# Minibinder variants against a bacterial (2Fe-2S) ferredoxin

The target was a bacterial (2Fe-2S) ferredoxin: MKILVTDFDNVVHEVPAEADWPIMEAIRGAGLPIKAECGGCCLCATCHVYVDESWAGRVQAMEDEEEMMLGEAPEVRPGSRLSCQIRMTPELDGLMLSLAPVY

Starting minibinder: GRVIEEELTFEEAINVAEDLIRRLGPNARVKARIFIREHGLQIRILIRAPGRLFLIVIRGDYRSVLVRLRIKQ

Predicted starting complex, target first:
């Protein structure tokens, strides 16, 4: 399974991802620039990504802790998510997202 | 969502956070982390209680004796 990650230079990367991985870990494991300061415990917004609109309905719903913490990120948009809060599943094979600004 | 912001001493900010946790009772779940920044530190505290969620951010700059306390609900 894989995800497609657009970096800050608009280059698309095919990133391997295994079931039950947090998407943040797949991105980090591919060597892409994702800060992930809190290690995925939802106490930072440095794993901020934009999920492509075509995928918005298929990722797991945003819970209130994620929503609250995401409000601390710059440039929040409708597709904004904390990538540590999305787990890889077979239904997400081919998921499209881009790196988003962090503080 | 309400946001409260104050400038306090570090001790005062910690006391506010502790008082909030105490008032929410023994079933409150708390997670917290300290982030080291170039010019100071930041503490983030997430508090979950039945039907309630709070984010407390204490932001300090070593050039100031006061910290910025922000409570988001």
């Amino acid at each position: 399974m894989k995800i497609l990650v657009t970096d800050f230079d608009n280059v698309v990367h095919e990133v391997p991802a295994e079931a039950d991985w947090p998407i943040m870990e797949a991105i980090r494991g591919a060597g892409l620039p994702i800060k992930a300061e809190c290690g995925g415990c939802c106490l930072c917004a440095t794993c901020h990504v934009y999920v492509d609109e075509s995928w918005a309905g298929r990722v797991q719903a945003m819970e209130d802790e994620e929503e609250m913490m995401l409000g601390e990120a710059p440039e929040v948009r409708p597709g904004s998510r904390l990538s540590c809060q999305i787990r890889m599943t077979p239904e997400l094979d081919g998921l499209m997202l881009s790196l988003a600004p962090v503080y | 969502g309400r946001v409260i912001e104050e400038e306090l001493t570090f001790e005062e900010a910690i006391n506010v956070a502790e008082d909030l946790i105490r008032r929410l009772g023994p079933n409150a779940r708390v997670k917290a982390r300290i982030f080291i920044r170039e010019h100071g530190l930041q503490i983030r505290i997430l508090i979950r209680a039945p039907g309630r969620l709070f984010l407390i951010v204490i932001r300090g700059d070593y050039r100031s004796v006061l910290v910025r306390l922000r409570i988001k609900q």

All structures and binding outcomes here were computed, with no affinity measurements behind them.

## p.Arg33Ala/p.Phe35Trp

The p.Arg33Ala/p.Phe35Trp mutant was predicted to bind better than the starting design and became the parent sequence for further edits. On binder strand 2, Arg33 had hydrogen-bonded to the backbone of target loop residues Glu37 and Cys38, whereas Ala33 rested against target Leu43. Trp35 lost the phenylalanine's contacts with target Cys38 and Leu43 but added a hydrogen bond to Glu37. Neither edit could be credited alone.

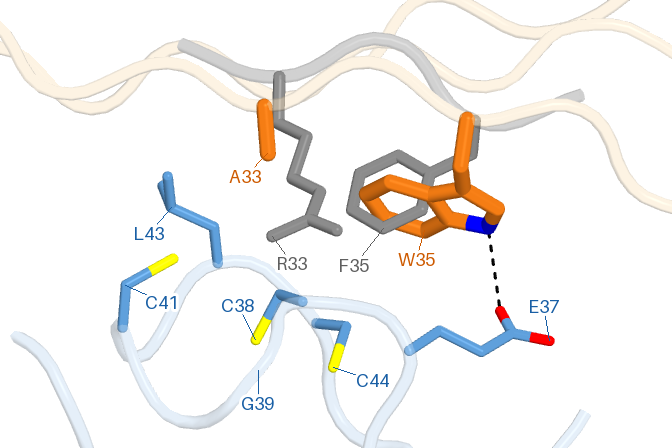
The p.Arg33Ala/p.Phe35Trp edits near target Glu37, Cys38 and Leu43, with old side chains gray, new ones orange and target residues blue. Dashes in these pictures mark polar contacts in a single prediction; a bond that most other predictions lack is treated as absent in the text.

## p.Arg44Asn

With p.Arg44Asn, the design came out ahead in the prediction, and the edit was kept. In the parent sequence, Arg44 on strand 3 had only leaned on target Leu43, while Asn44 hydrogen-bonded to that residue's backbone. A short amide probably suited this target loop better than a long, charged side chain without a salt bridge.

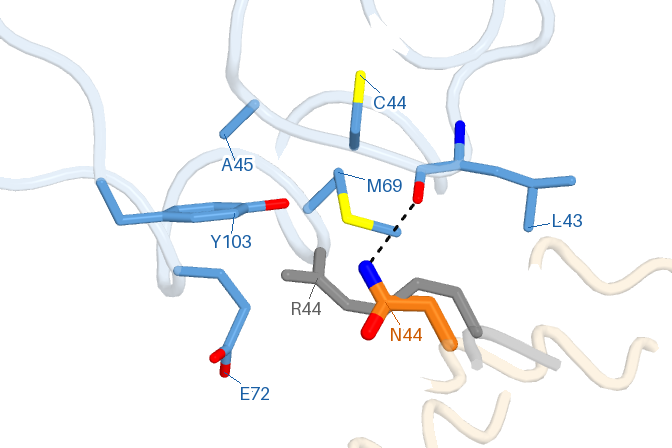
The p.Arg44Asn edit beside target Leu43, Cys44 and Met69.

## p.Lys31Met/p.Val57His

The p.Lys31Met/p.Val57His mutant was far less likely to bind, by the model, and was dropped. Lys31 on binder strand 2 had formed a hydrogen bond to the target's Cys41 backbone and a salt bridge with its Glu65, while Val57 on strand 4 touched target Glu72. Methionine could supply neither polar interaction, but the mutant could not be placed reliably on the target, so the cause remained uncertain.

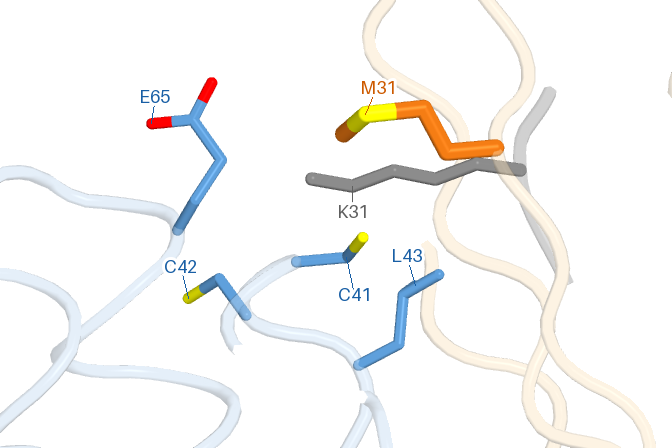
The p.Lys31Met edit with target Cys41, Leu43 and Glu65.

## p.Asn44Ile/p.Arg70Glu

Combining p.Asn44Ile/p.Arg70Glu put the design far behind in the prediction, so the parent sequence stayed. Ile44 traded the backbone hydrogen bond for nonpolar contact with target Leu43 and Met69. On binder strand 5, Arg70 had bonded to the target's Gly71 backbone and paired with its Glu72; Glu70 lost both interactions and set a negative charge near that glutamate. Repulsion and lost hydrogen bonds may both have contributed.

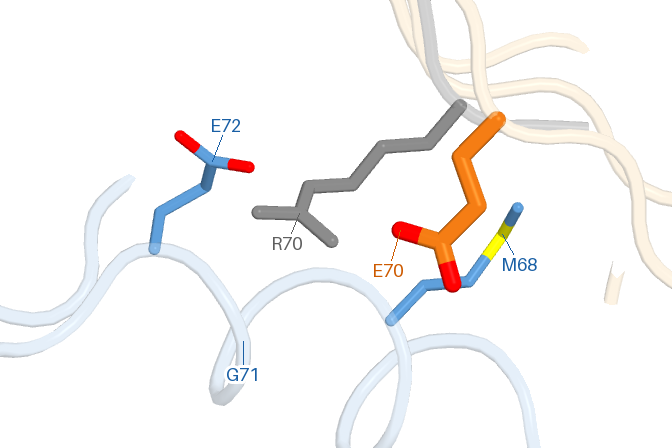
The p.Arg70Glu edit facing target Met68, Gly71 and Glu72.

## p.Lys31Arg/p.Trp35Phe

The p.Lys31Arg/p.Trp35Phe mutant was more likely to bind, by the model, and became the parent sequence. Arg31 preserved the lysine's interactions with target Cys41, Leu43 and Glu65. The restored Phe35 gave up the hydrogen bond to target Glu37 but lay against Glu37 and Cys38 as well as Cys44. Arginine's broader charged group may have bridged its partners more easily, although this pair did not separate the two edits.

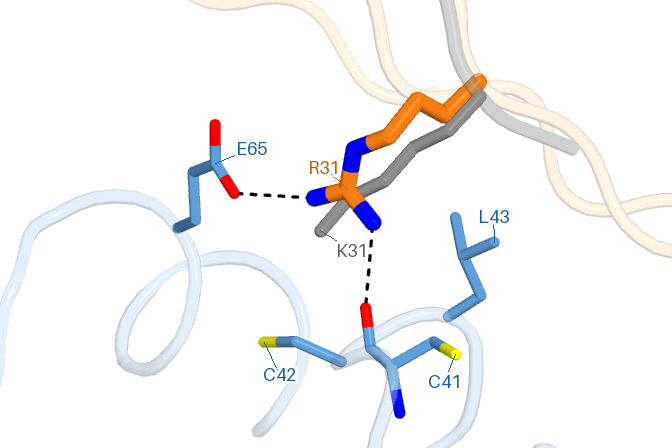
The p.Lys31Arg edit among target Cys41, Leu43 and Glu65.

## p.Leu53Tyr/p.Arg68Val

Much worse binding was predicted for p.Leu53Tyr/p.Arg68Val, and neither edit was kept. Tyr53 on binder strand 4 met the same target helix residues as leucine had: Asp64, Glu65 and Met68. Val68 on strand 5 lost the arginine's salt bridge and hardly reached target Glu72. Binder Arg48 also lost its bridge to target Asp64, and new bridges from binder Arg59 and Lys72 did not make up the difference. The lost charge, the bulkier ring or both could have been responsible.

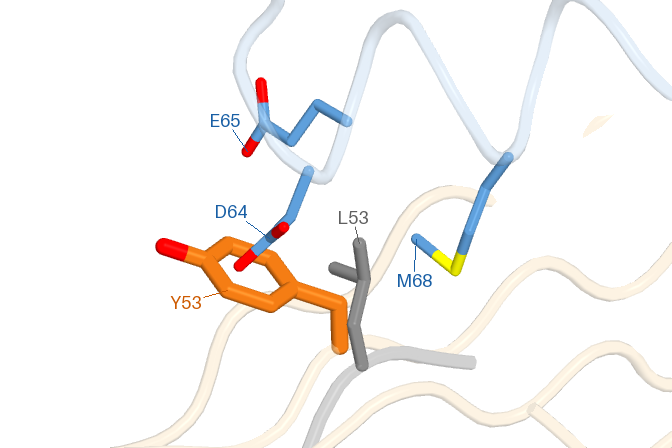
The p.Leu53Tyr edit against target Asp64, Glu65 and Met68.

## p.Arg68Tyr

On its own, p.Arg68Tyr came out behind in the prediction and was set aside. Tyr68 still touched target Glu72, but a hydrogen bond replaced the salt bridge, and binder Val57 lost contact with the same glutamate. This suggested that a neutral donor was an incomplete substitute for positive charge beside the acidic helix.

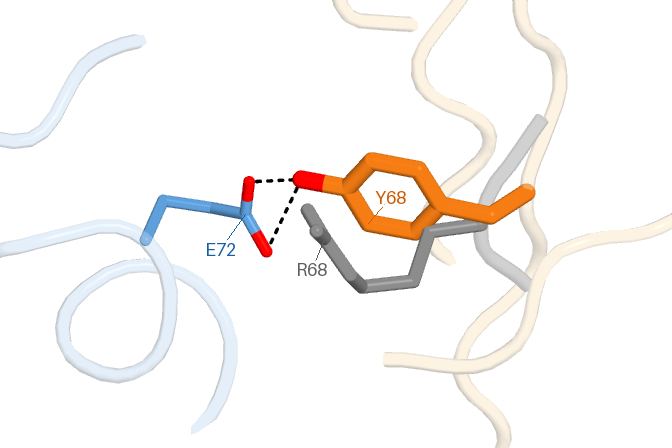
The p.Arg68Tyr edit next to target Glu72.

## p.Arg37Phe/p.Arg70Tyr

The p.Arg37Phe/p.Arg70Tyr mutant was predicted to bind about as well as the parent sequence, which was retained. In a binder loop, Phe37 gave up a salt bridge and only grazed target Glu37. Tyr70 kept the bond to the target's Gly71 backbone and hydrogen-bonded to its Glu72. Both charges appeared dispensable in this combination, perhaps because tyrosine preserved the polar contacts at position 70.

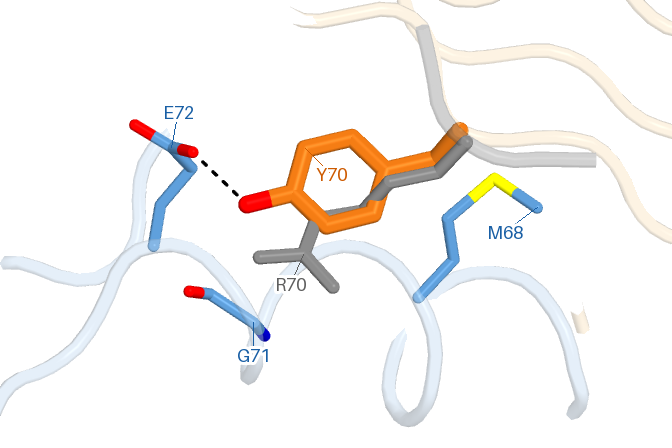
The p.Arg70Tyr edit alongside target Met68, Gly71 and Glu72.

## p.Phe35Trp

Made alone, p.Phe35Trp left the prediction essentially unchanged and was not adopted. Trp35 covered target Glu37 and Cys44 but lost Cys38. Since either ring served here, the earlier gains probably owed more to p.Arg33Ala and p.Lys31Arg, though those arose in different backgrounds.

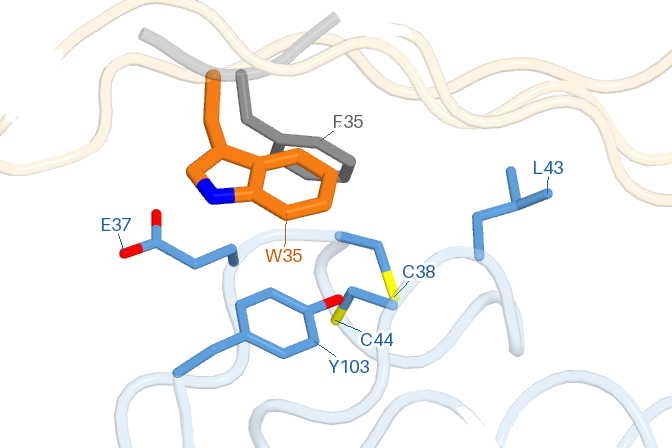
The p.Phe35Trp edit near target Glu37, Cys38 and Cys44.

## p.Lys72Arg

The p.Lys72Arg mutant came out about level in the prediction, so lysine stayed. On binder strand 5, Arg72 kept the salt bridge with target Glu67 while its other contacts shifted from Asp64 to Glu67 and Met68. Either basic side chain seemed adequate.

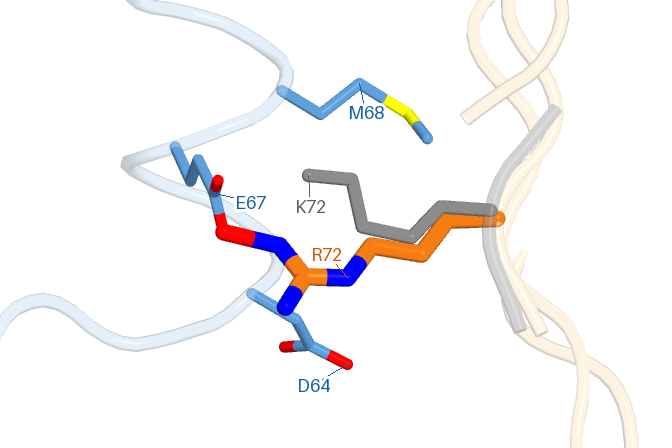
The p.Lys72Arg edit with target Asp64, Glu67 and Met68.

## p.Arg31Leu/p.Ala33Ile

By the model, p.Arg31Leu/p.Ala33Ile was about as likely to bind as the parent sequence and did not replace it. Leu31 still touched target Leu43 but lost the polar links to Cys41 and Glu65. Ile33 reached target Cys38 in addition to Leu43, and that extra nonpolar contact may have offset the loss.

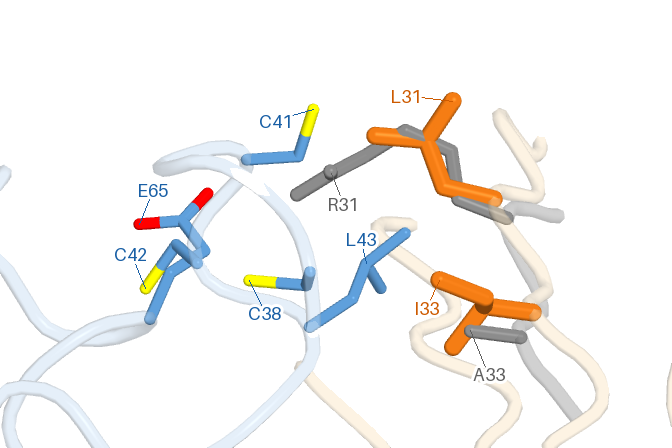
The p.Arg31Leu/p.Ala33Ile edits beside target Cys38, Cys41, Leu43 and Glu65.

## p.Ala33Leu

Predicted binding hardly moved with p.Ala33Leu, and alanine was retained. Like isoleucine, Leu33 contacted both target Cys38 and Leu43. The position had room for a larger nonpolar side chain, but filling it brought no evident benefit with binder Arg31 present.

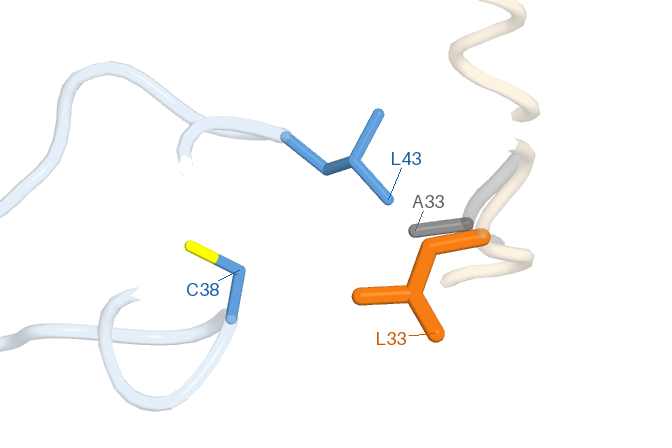
The p.Ala33Leu edit next to target Cys38 and Leu43.

## p.Arg31Tyr/p.Arg70Ser

The p.Arg31Tyr/p.Arg70Ser mutant was predicted to bind worse and was dropped. Tyr31 kept only the contact with target Leu43, and Ser70 only that with target Met68. Each position thus lost its backbone hydrogen bond and its salt bridge, which plausibly explained the decline without showing which edit mattered more.

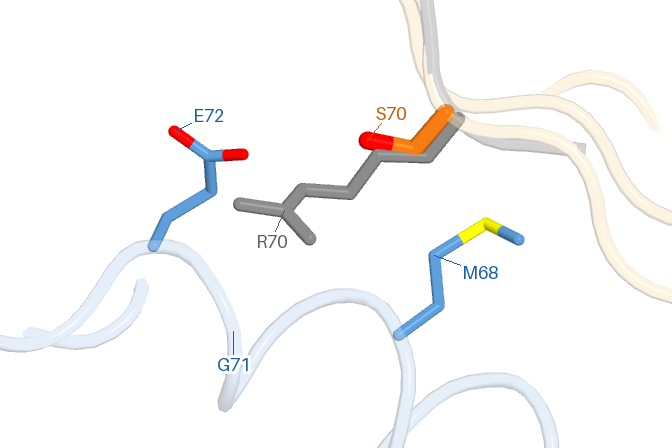
The p.Arg70Ser edit near target Met68, Gly71 and Glu72.

## p.Arg37Met/p.Leu53Lys

With p.Arg37Met/p.Leu53Lys, the design was less likely to bind, by the model, and the parent sequence stood. Met37 exchanged the salt bridge to target Glu37 for contact with target Tyr103. Lys53 paired with target Asp64 but left Glu65 and Met68, while binder Arg48 lost its own bridge to Asp64. The lysine may simply have displaced an existing charge pair at the cost of leucine's packing, though its effect was not isolated.

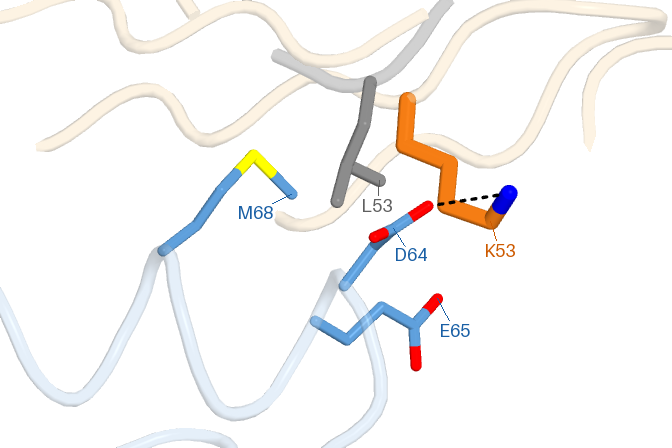
The p.Leu53Lys edit facing target Asp64, Glu65 and Met68.

## p.Ala17Val

The p.Ala17Val edit made no clear difference to the prediction and was not carried forward. The position lay in binder helix 1, where neither side chain consistently touched the target.

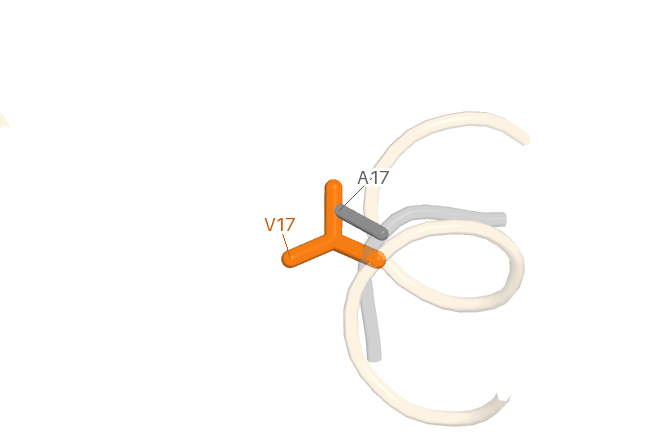
The p.Ala17Val edit, with no target residue near enough to draw.

## p.Arg31Ile

The p.Arg31Ile mutant fell behind the parent sequence in the prediction and was not kept. Ile31 touched target Leu43 but lost the bonds to Cys41 and Glu65, and binder Arg48 lost its bridge to target Asp64. Leu31 had shown the same losses without a penalty when paired with Ile33. The polar links therefore probably helped, but their value may have depended on the neighboring residue or the shape of the replacement.

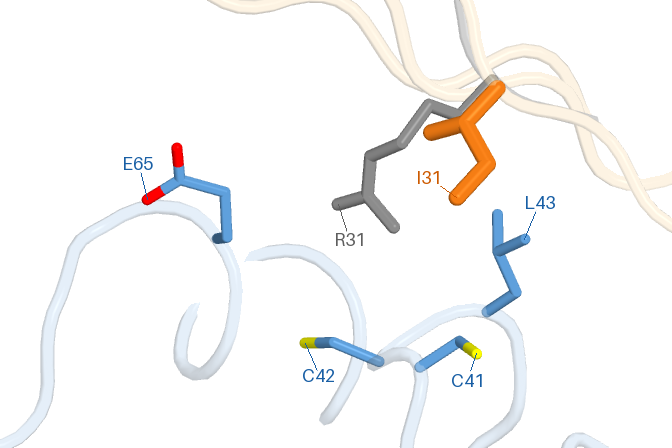
The p.Arg31Ile edit among target Cys41, Leu43 and Glu65.

## p.Lys31Arg/p.Arg33Ala/p.Arg44Asn

The best design overall carried p.Lys31Arg/p.Arg33Ala/p.Arg44Asn. It was predicted to bind far better than the starting design, and its interface was modelled with confidence.

Final sequence: GRVIEEELTFEEAINVAEDLIRRLGPNARVRAAIFIREHGLQINILIRAPGRLFLIVIRGDYRSVLVRLRIKQ

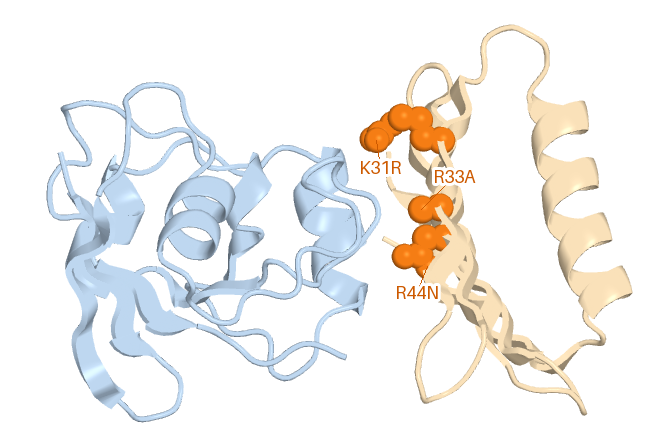
The whole final complex, with the target pale blue, the binder pale orange and side chains that differ from the start as orange spheres.

## What the predictions favored

Against the target loop spanning Glu37 to Cys44, the predictions favored arginine at binder position 31, linking the target's Cys41 backbone to its Glu65, and asparagine at 44, bonding to the target's Leu43 backbone. Binder position 33 accepted alanine or a larger aliphatic side chain, and 35 accepted phenylalanine or tryptophan.

Against the acidic target helix from Asp64 to Glu72, they favored nonpolar packing bordered by positive charge. Binder Leu46, Leu53, Leu55 and Val57 supplied the packing, and Arg48, Arg68, Arg70 and Lys72 the salt bridges, although positions 46, 48 and 55 were never varied. Arginine was preferred to tyrosine at binder position 68, whereas 72 took either lysine or arginine, and 70 tolerated a hydrogen-bonding tyrosine alongside Phe37.

The clearest things to avoid were removing the binder's charge at 68 and placing isoleucine alone at 31. Evidence from paired edits also weighed against glutamate or serine at 70, isoleucine at 44, tyrosine or lysine at 53, and Met31 together with His57.